The starting design was a nanobody modelled against a lipocalin-like protein from Bacteroidota. Residues are numbered sequentially along each chain, not by an antibody scheme.

Target: MRKIFLLLISSFYLIGCKSQKTDIEKQIDLAGIYFVKDTSEKLEINPDGNYILYNPKGNDHYETEKCVYASKGKWKLLSNDVFEITSEDYQVKQKGFEYELKKENKYSQDSLYINVEFPNDFHPVKLNFYFNNSNNKSIHTESTVIKLLKSKYLLPKSTYSINRNHITFSLDANISGTNLYNGRILFEVFEEDVDTEKTNYLTITLPNFDLCFYEFEPYNQEIIFIKNTKELFWKGYVWNKLHN

Starting nanobody: QVQLVESGGGSVQAGGSLRLSCVASGDVPLIQTMGWFRQAPGKEREGVAALRTKNGKTYYADSVKGRFTVSLDNAKNTVYLQMNSLKPEDTALYYCAAGLINYFDKLIEKNYDYWGQGTQVTVSA

Predicted structure:
Amino acid sequence: MRKIFLLLISSFYLIGCKSQKTDIEKQIDLAGIYFVKDTSEKLEINPDGNYILYNPKGNDHYETEKCVYASKGKWKLLSNDVFEITSEDYQVKQKGFEYELKKENKYSQDSLYINVEFPNDFHPVKLNFYFNNSNNKSIHTESTVIKLLKSKYLLPKSTYSINRNHITFSLDANISGTNLYNGRILFEVFEEDVDTEKTNYLTITLPNFDLCFYEFEPYNQEIIFIKNTKELFWKGYVWNKLHN
Amino acid sequence: QVQLVESGGGSVQAGGSLRLSCVASGDVPLIQTMGWFRQAPGKEREGVAALRTKNGKTYYADSVKGRFTVSLDNAKNTVYLQMNSLKPEDTALYYCAAGLINYFDKLIEKNYDYWGQGTQVTVSA
Repeated sequence: MRKIFLLLISSFYLIGCKSQKTDIEKQIDLAGIYFVKDTSEKLEINPDGNYILYNPKGNDHYETEKCVYASKGKWKLLSNDVFEITSEDYQVKQKGFEYELKKENKYSQDSLYINVEFPNDFHPVKLNFYFNNSNNKSIHTESTVIKLLKSKYLLPKSTYSINRNHITFSLDANISGTNLYNGRILFEVFEEDVDTEKTNYLTITLPNFDLCFYEFEPYNQEIIFIKNTKELFWKGYVWNKLHN
Repeated sequence: QVQLVESGGGSVQAGGSLRLSCVASGDVPLIQTMGWFRQAPGKEREGVAALRTKNGKTYYADSVKGRFTVSLDNAKNTVYLQMNSLKPEDTALYYCAAGLINYFDKLIEKNYDYWGQGTQVTVSA
């Protein structure tokens, strides 16, 4: 009786160990590299609890890959059908958007010129300029040098007051990736009041700009569905596991 | 608005040299990239050489590396294509192009916004 009871206790402990091994084996089975067909989208799920979302190879007309990853952090299995990802450094500090402003007067005097300088060359990023807080007086471009007519975008010239114009510059950035329709959020970089009769050529230099930081895709408990042992459903796509 | 005017085309025997010039006018400060393209009879237009205006970095098609040199004279707003050791295969209509966006692939024509009318280069055997 004591030997049989000890064997039954050992069997119960082994069942408990088997349950733990099953959970670990499910996490190991989830681990792997997943891709979306006909794209360079690649998600790595590591057994150590880390994920990496690799940058697409940029296969249109921007082949400027500087950052290996688009996102990284921790993953956690929630059920047989669902796991979550949470990015490291989810709350982002924006030191790379600190700027220096140089004001000059040159070229055409009916125009305002704006030149944005980044520390490195990389693929084009979307720049947004707003004048006097007007959505109708705005420029959206991937060009780092723009020219605009003062008469179209700026306040009318005055002989009785300072000809001050309020200029805002922002970048699109991925601040949150919590849903399939999560768009880029405008990230205000620059806001200045400029005497546009004294200066018409503005150079905005971002000496600490970091493309990896700018393009980082943050996730906070983002849900990914497990369709089967070889497929995930995420971001509106099926992600296929690479076979050994 | 940017206008581009090429010059310096002509006929030369194989092994000879030519220098093409392209003068840019108008909104020259907005130009990020200058490029040279060519189109041989019955062929698609292809990138030959390009230059990043900010830092003067140059880019070449494999078929012309070591023979062709692109350069920029900022004072004259002129980009040059020095073509040495010319071959009959270099016979083409040569175009100057200017781009307002700094795309990394400098030799793809869709990345350029303004074009010259072209200058003919003919290399006889």

CDR1 lay against a patch made mostly of strands: D27 formed a salt bridge with target K147, P29 rested on target Y107, L30 on target V145 and K147, and Q32 hydrogen-bonded to target T144. From CDR2, R52 paired with target D121. CDR3 met target loops, with the L100 backbone hydrogen-bonded to S143 and residues I101, Y103 and F104 lying across the target's T64, F122, P124, E142 and S143.

All structures and effects described here were computed from predicted interfaces, not measured. Every swap was in the nanobody, and each step was built on and compared with the best design so far.

## Step 1: Y103K

Y103 in CDR3 had leaned on target P124. Replacing it with lysine was predicted to stabilize the complex, and the swap was kept. K103 only grazed target P124 and E142, and nanobody F104 lost its packing against target T64. A positive charge near acidic E142 may have helped, though the contacts hardly explained the gain.

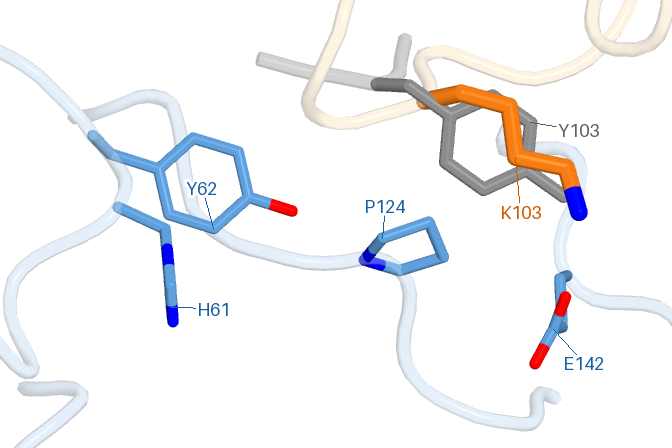
Y103K beside target H61, Y62, P124 and E142, with the old side chain gray, the new one orange and target residues blue. Each close-up shows one of several predicted models, with close polar atoms joined by dashes; the text goes by what most predictions agree on, which may be fewer bonds.

## Step 2: R52N

This swap put asparagine in place of the CDR2 arginine that paired with target D121. Computed binding fell sharply, and the swap was dropped. The nanobody could no longer be placed reliably. Asparagine is short and neutral, so losing the salt bridge was a plausible cause.

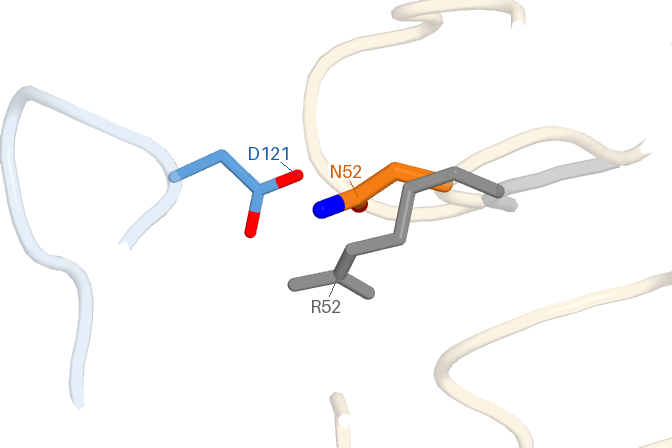
R52N next to target D121.

## Step 3: Y59Q and K103L

Y59 in CDR2 had just brushed target E63, while K103 lay at the edge of target P124 and E142. Together, the swaps were expected to hurt badly, and neither was kept. With no trustworthy pose to inspect, the loss of the aromatic ring could not be separated from the loss of the charge.

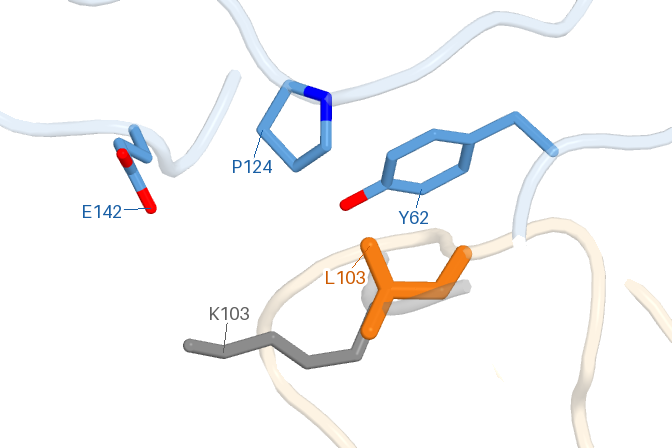
K103L with target Y62, P124 and E142.

## Step 4: R52D and F104L

R52 held its salt bridge to target D121, and F104 in CDR3 lightly touched target H61 and Y62. The pair was predicted to destabilize the complex severely and was discarded. The pose was again uncertain. An aspartate facing D121 would probably be repelled, but F104L could also have contributed.

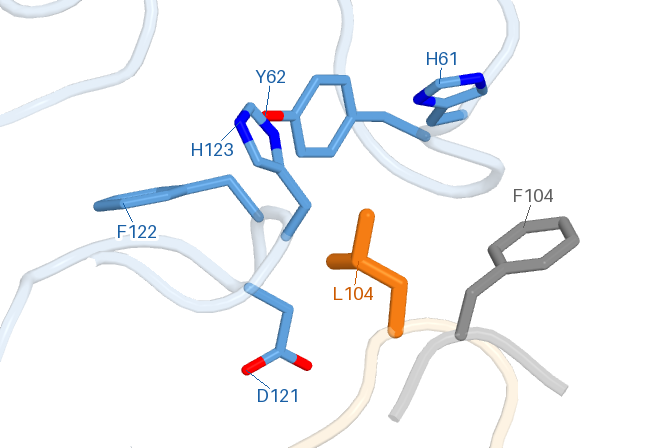
F104L among target H61, Y62, D121, F122 and H123.

## Step 5: N102D

N102 in CDR3 had skimmed target D121, F122 and P124. With aspartate there, computed binding went down, so asparagine stayed. D102 remained in faint contact with D121 and P124. Nanobody K54 gained hydrogen bonds to target N115 and the V116 backbone, but D27 lost packing on target K147, as did K57 on target E63. Placing an acid near D121 may have been the cost.

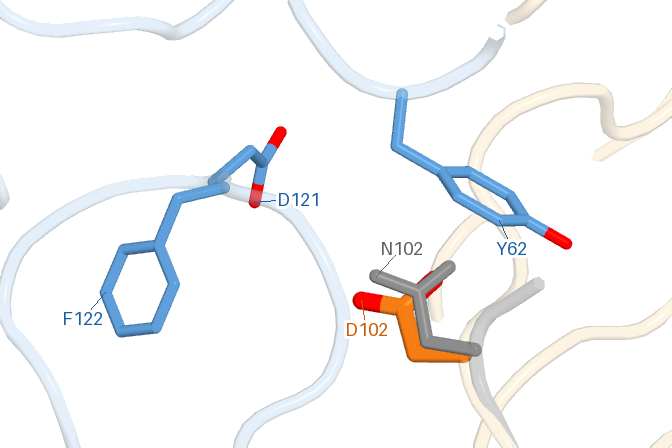
N102D near target Y62, D121 and F122.

## Step 6: P29V and I101V

P29 in CDR1 had rested on target Y107, and I101 in CDR3 on target P124, E142 and S143. The two valines were expected to help, and both were carried forward.

V29 reached target Y113 as well as Y107, while the smaller V101 kept the isoleucine's partners. Nanobody L30 traded target Y113 for I146, F104 regained target T64, and D105 settled against target Y62. Valine's branched, nonpolar side chain suits aromatic surfaces, and the loops may have seated better, but neither swap could be credited alone.

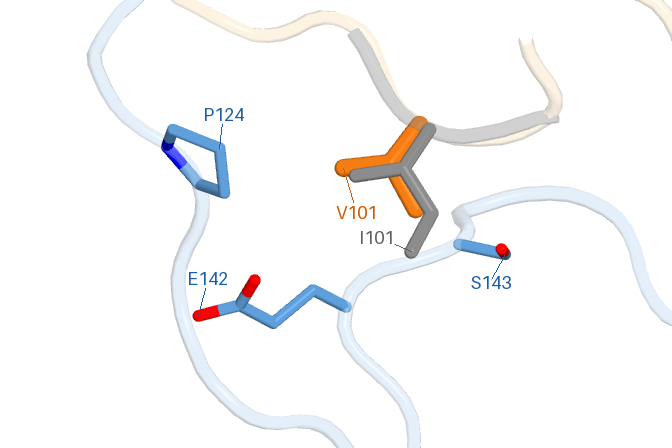
I101V against target P124, E142 and S143.

## Step 7: L100T and F104S

In CDR3, L100 hydrogen-bonded through its backbone to target S143, and F104 lay against target T64. Making both polar left computed binding about level, and the swaps were not adopted. T100 kept the hydrogen bond, as a main-chain contact can when the side chain changes. S104 only grazed target Y62, T64, H123 and P124.

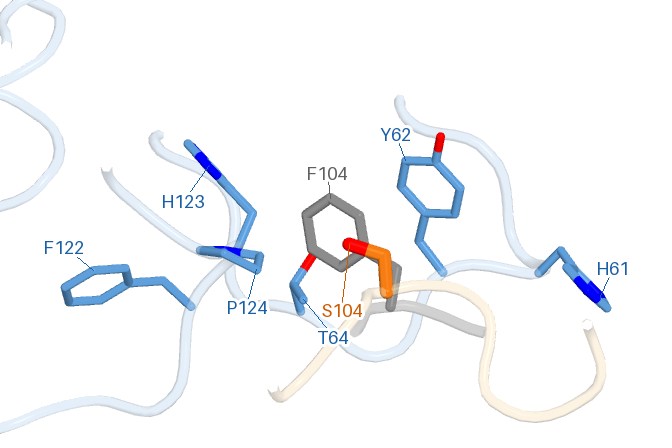
F104S, made together with L100T, amid target H61, Y62, T64, F122, H123 and P124.

## Step 8: F104S

Here the serine alone replaced the ring that lay on target T64. It was expected neither to help nor to hurt, and phenylalanine stayed. S104 made the same faint contacts as before. The ring apparently added little, and comparison with step 7 suggested that L100T was roughly neutral too.

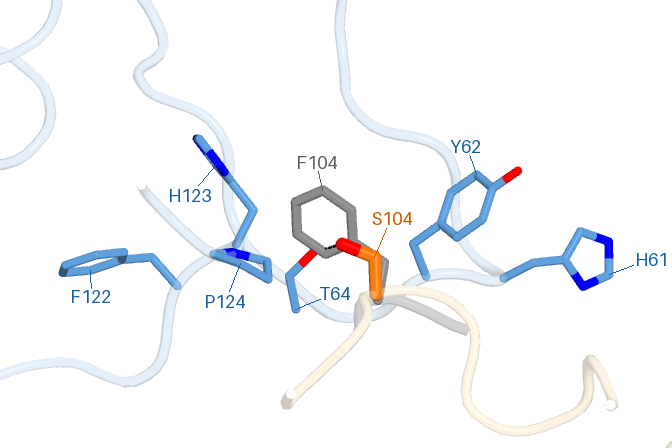
F104S alone, with target H61, Y62, T64, F122, H123 and P124.

## Step 9: N102E

N102, now in light contact with target D121 and P124, became glutamate. This was predicted to destabilize the complex greatly and was set aside. E102 put its negative charge close to D121. Nanobody K103 lost a salt bridge it had by then formed with target E142, and D27 lost packing on target K147, although K54 gained hydrogen bonds to target N115, V116 and T144. Repulsion was the likely problem, with the longer glutamate perhaps approaching D121 more closely than aspartate had.

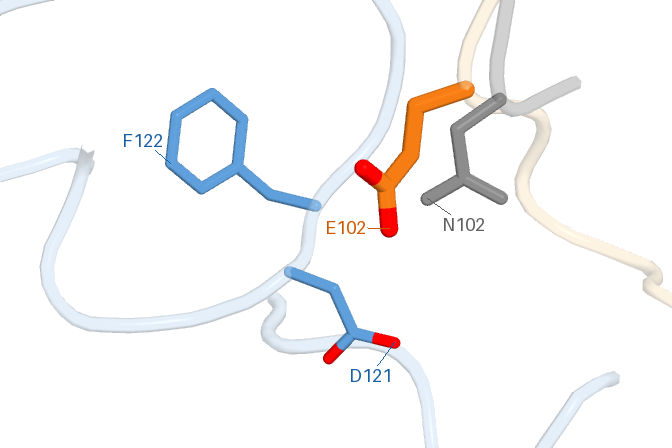
N102E beside target D121 and F122.

## Step 10: R52K

Lysine replaced the arginine paired with target D121, preserving the positive charge. Computed binding dropped steeply, and arginine was retained. K52 still formed the salt bridge and also packed against D121, so the contacts did not explain the drop. Arginine's flat guanidinium group may meet the carboxylate in a way that lysine's amine cannot.

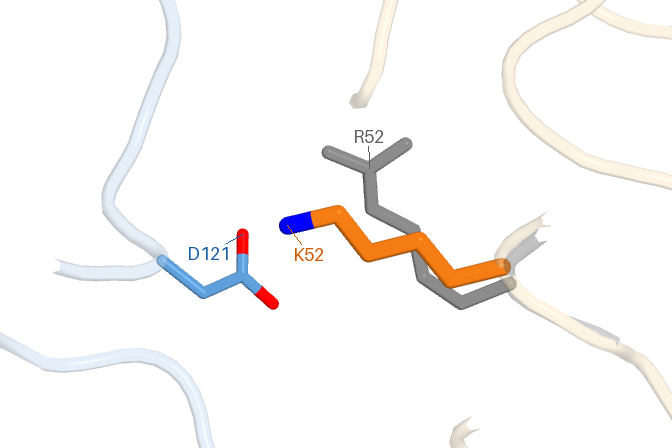
R52K facing target D121.

## Step 11: R52L

The same partner of target D121 was changed to nonpolar leucine. The swap was expected to hurt and was not kept. L52 lay against D121 with no salt bridge. Since it cost less than lysine had, charge alone could not explain this position, and arginine's shape and reach probably mattered too.

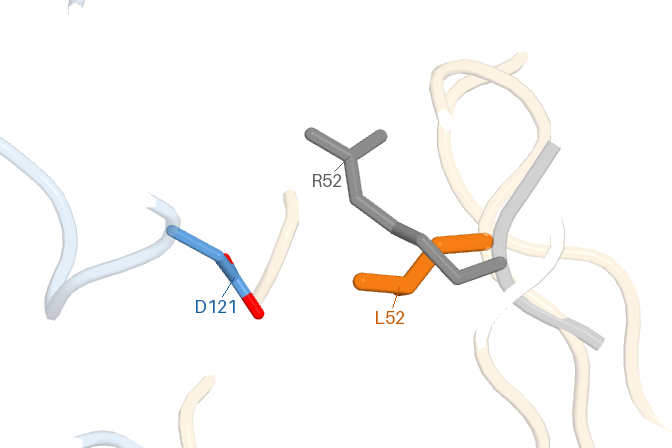
R52L alongside target D121.

## Step 12: N102H

Histidine took the place of the asparagine that skimmed target D121 and P124. Computed binding went down, leaving the best design so far unchanged. H102 pressed against D121. Histidine is not acidic, so the site may dislike extra bulk as well as negative charge, which would fit all the swaps tried there.

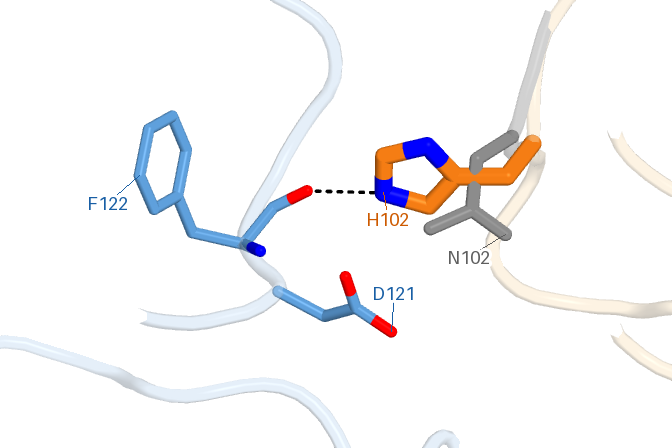
N102H with target D121 and F122.

## Step 13: D105V

D105 in CDR3 had rested against target Y62. Valine there was predicted to destabilize the complex heavily and was rejected. No dependable pose emerged, so the cause was unclear. The aspartate may have supported the loop's shape in a way that a branched, nonpolar residue could not.

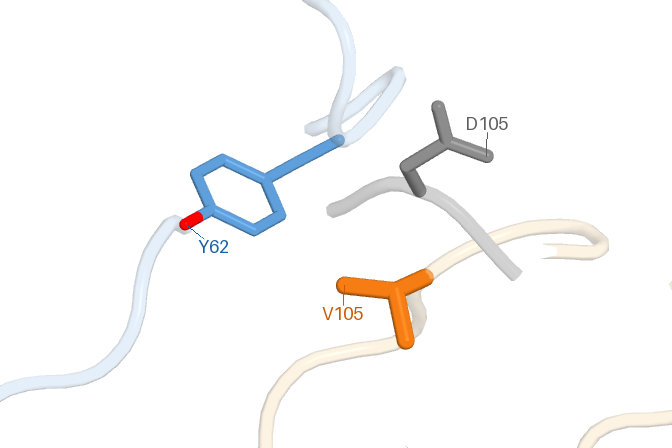
D105V next to target Y62.

## Step 14: Q32I and F104L

Q32 in CDR1 by now only brushed target T144 and V145, while F104 lay on target T64. This combination was expected to hurt a great deal, and both swaps were dropped. I32 remained in faint contact with the same residues, L104 packed against T64 and target H123, and nanobody K57 lost a salt bridge with target E63. That lost pairing may have mattered, but the contacts did not clearly explain so large a fall, and neither swap was tested alone.

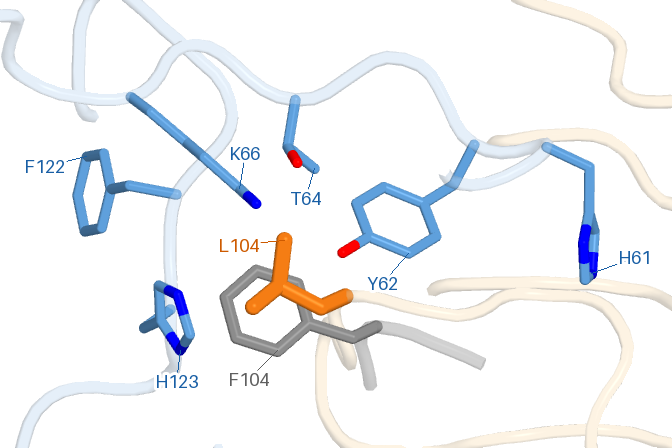
F104L surrounded by target H61, Y62, T64, K66, F122 and H123.

## Step 15: L107I

L107 in CDR3 had made only marginal contact with target Y62. With isoleucine, computed binding went up, and the swap was carried forward.

I107 packed against Y62, and target H61 gained partners: nanobody Y59 lay against it, framework Y60 bonded to it backbone to backbone, and framework D62 hydrogen-bonded to it. Moving the side chain's branch point probably let this target loop sit closer. Nanobody K57 lost its salt bridge with target E63 here too, suggesting that the pairing was dispensable.

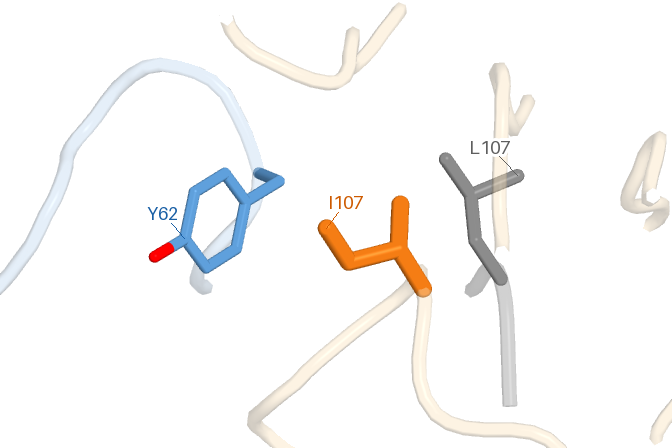
L107I beside target Y62.

## Step 16: R52Y and N55W

In CDR2, R52 paired with target D121, and N55 barely reached that same residue. The two aromatic replacements were predicted to destabilize the complex and were not kept. Y52 lay against D121, and W55 against target P119 and N120. Nanobody K54 gained hydrogen bonds to target N115 and V116, and Y59 to D121. These additions apparently did not make up for the arginine, though the tryptophan's own effect was unknown.

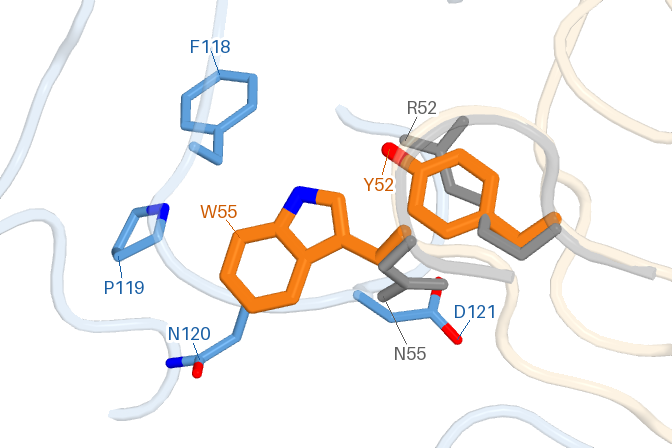
R52Y and N55W with target F118, P119, N120 and D121.

## What the predictions favor

The best design overall came from step 15 and carried P29V, I101V, Y103K and L107I. Its computed binding was far above that of the start, and its interface was predicted with confidence.

Final nanobody: QVQLVESGGGSVQAGGSLRLSCVASGDVVLIQTMGWFRQAPGKEREGVAALRTKNGKTYYADSVKGRFTVSLDNAKNTVYLQMNSLKPEDTALYYCAAGLVNKFDKIIEKNYDYWGQGTQVTVSA

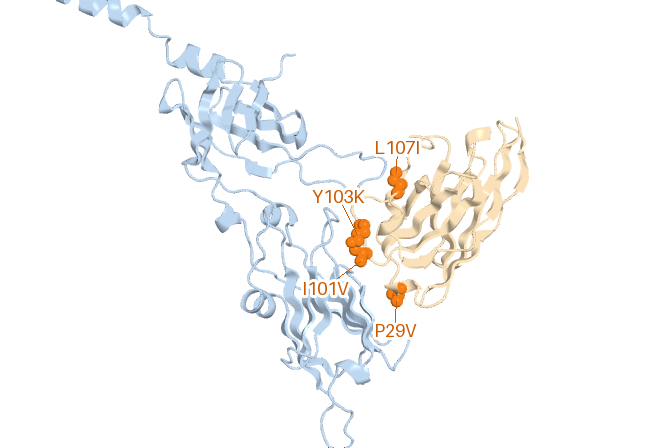
The whole final complex, with the target pale blue, the nanobody pale orange and the side chains that differ from the start as orange spheres.

Around target D121, the predictions favored arginine at nanobody position 52, where even lysine was no substitute, and small, neutral asparagine at 102. Acids and extra bulk at 102 were best avoided. Nearby, the favored design had lysine at 103 paired with target E142, and valine at 101 against target P124, E142 and S143.

On the strand patch, it used nonpolar V29 against target Y107 and Y113, L30 against target V145, I146 and K147, and acidic D27 to pair with K147.

Along the target loop from N59 to K66, the models favored isoleucine at nanobody 107 and aspartate rather than valine at 105, both against target Y62, even though D105 sat close to acidic target E63. Nanobody Y59, Y60 and D62 held target H61, and K106 bonded to target Y62 and T64. Nanobody positions 100 and 104 made their hydrogen bonds through the backbone and tolerated threonine and serine respectively, although both designs with leucine at 104 fared poorly in the predictions.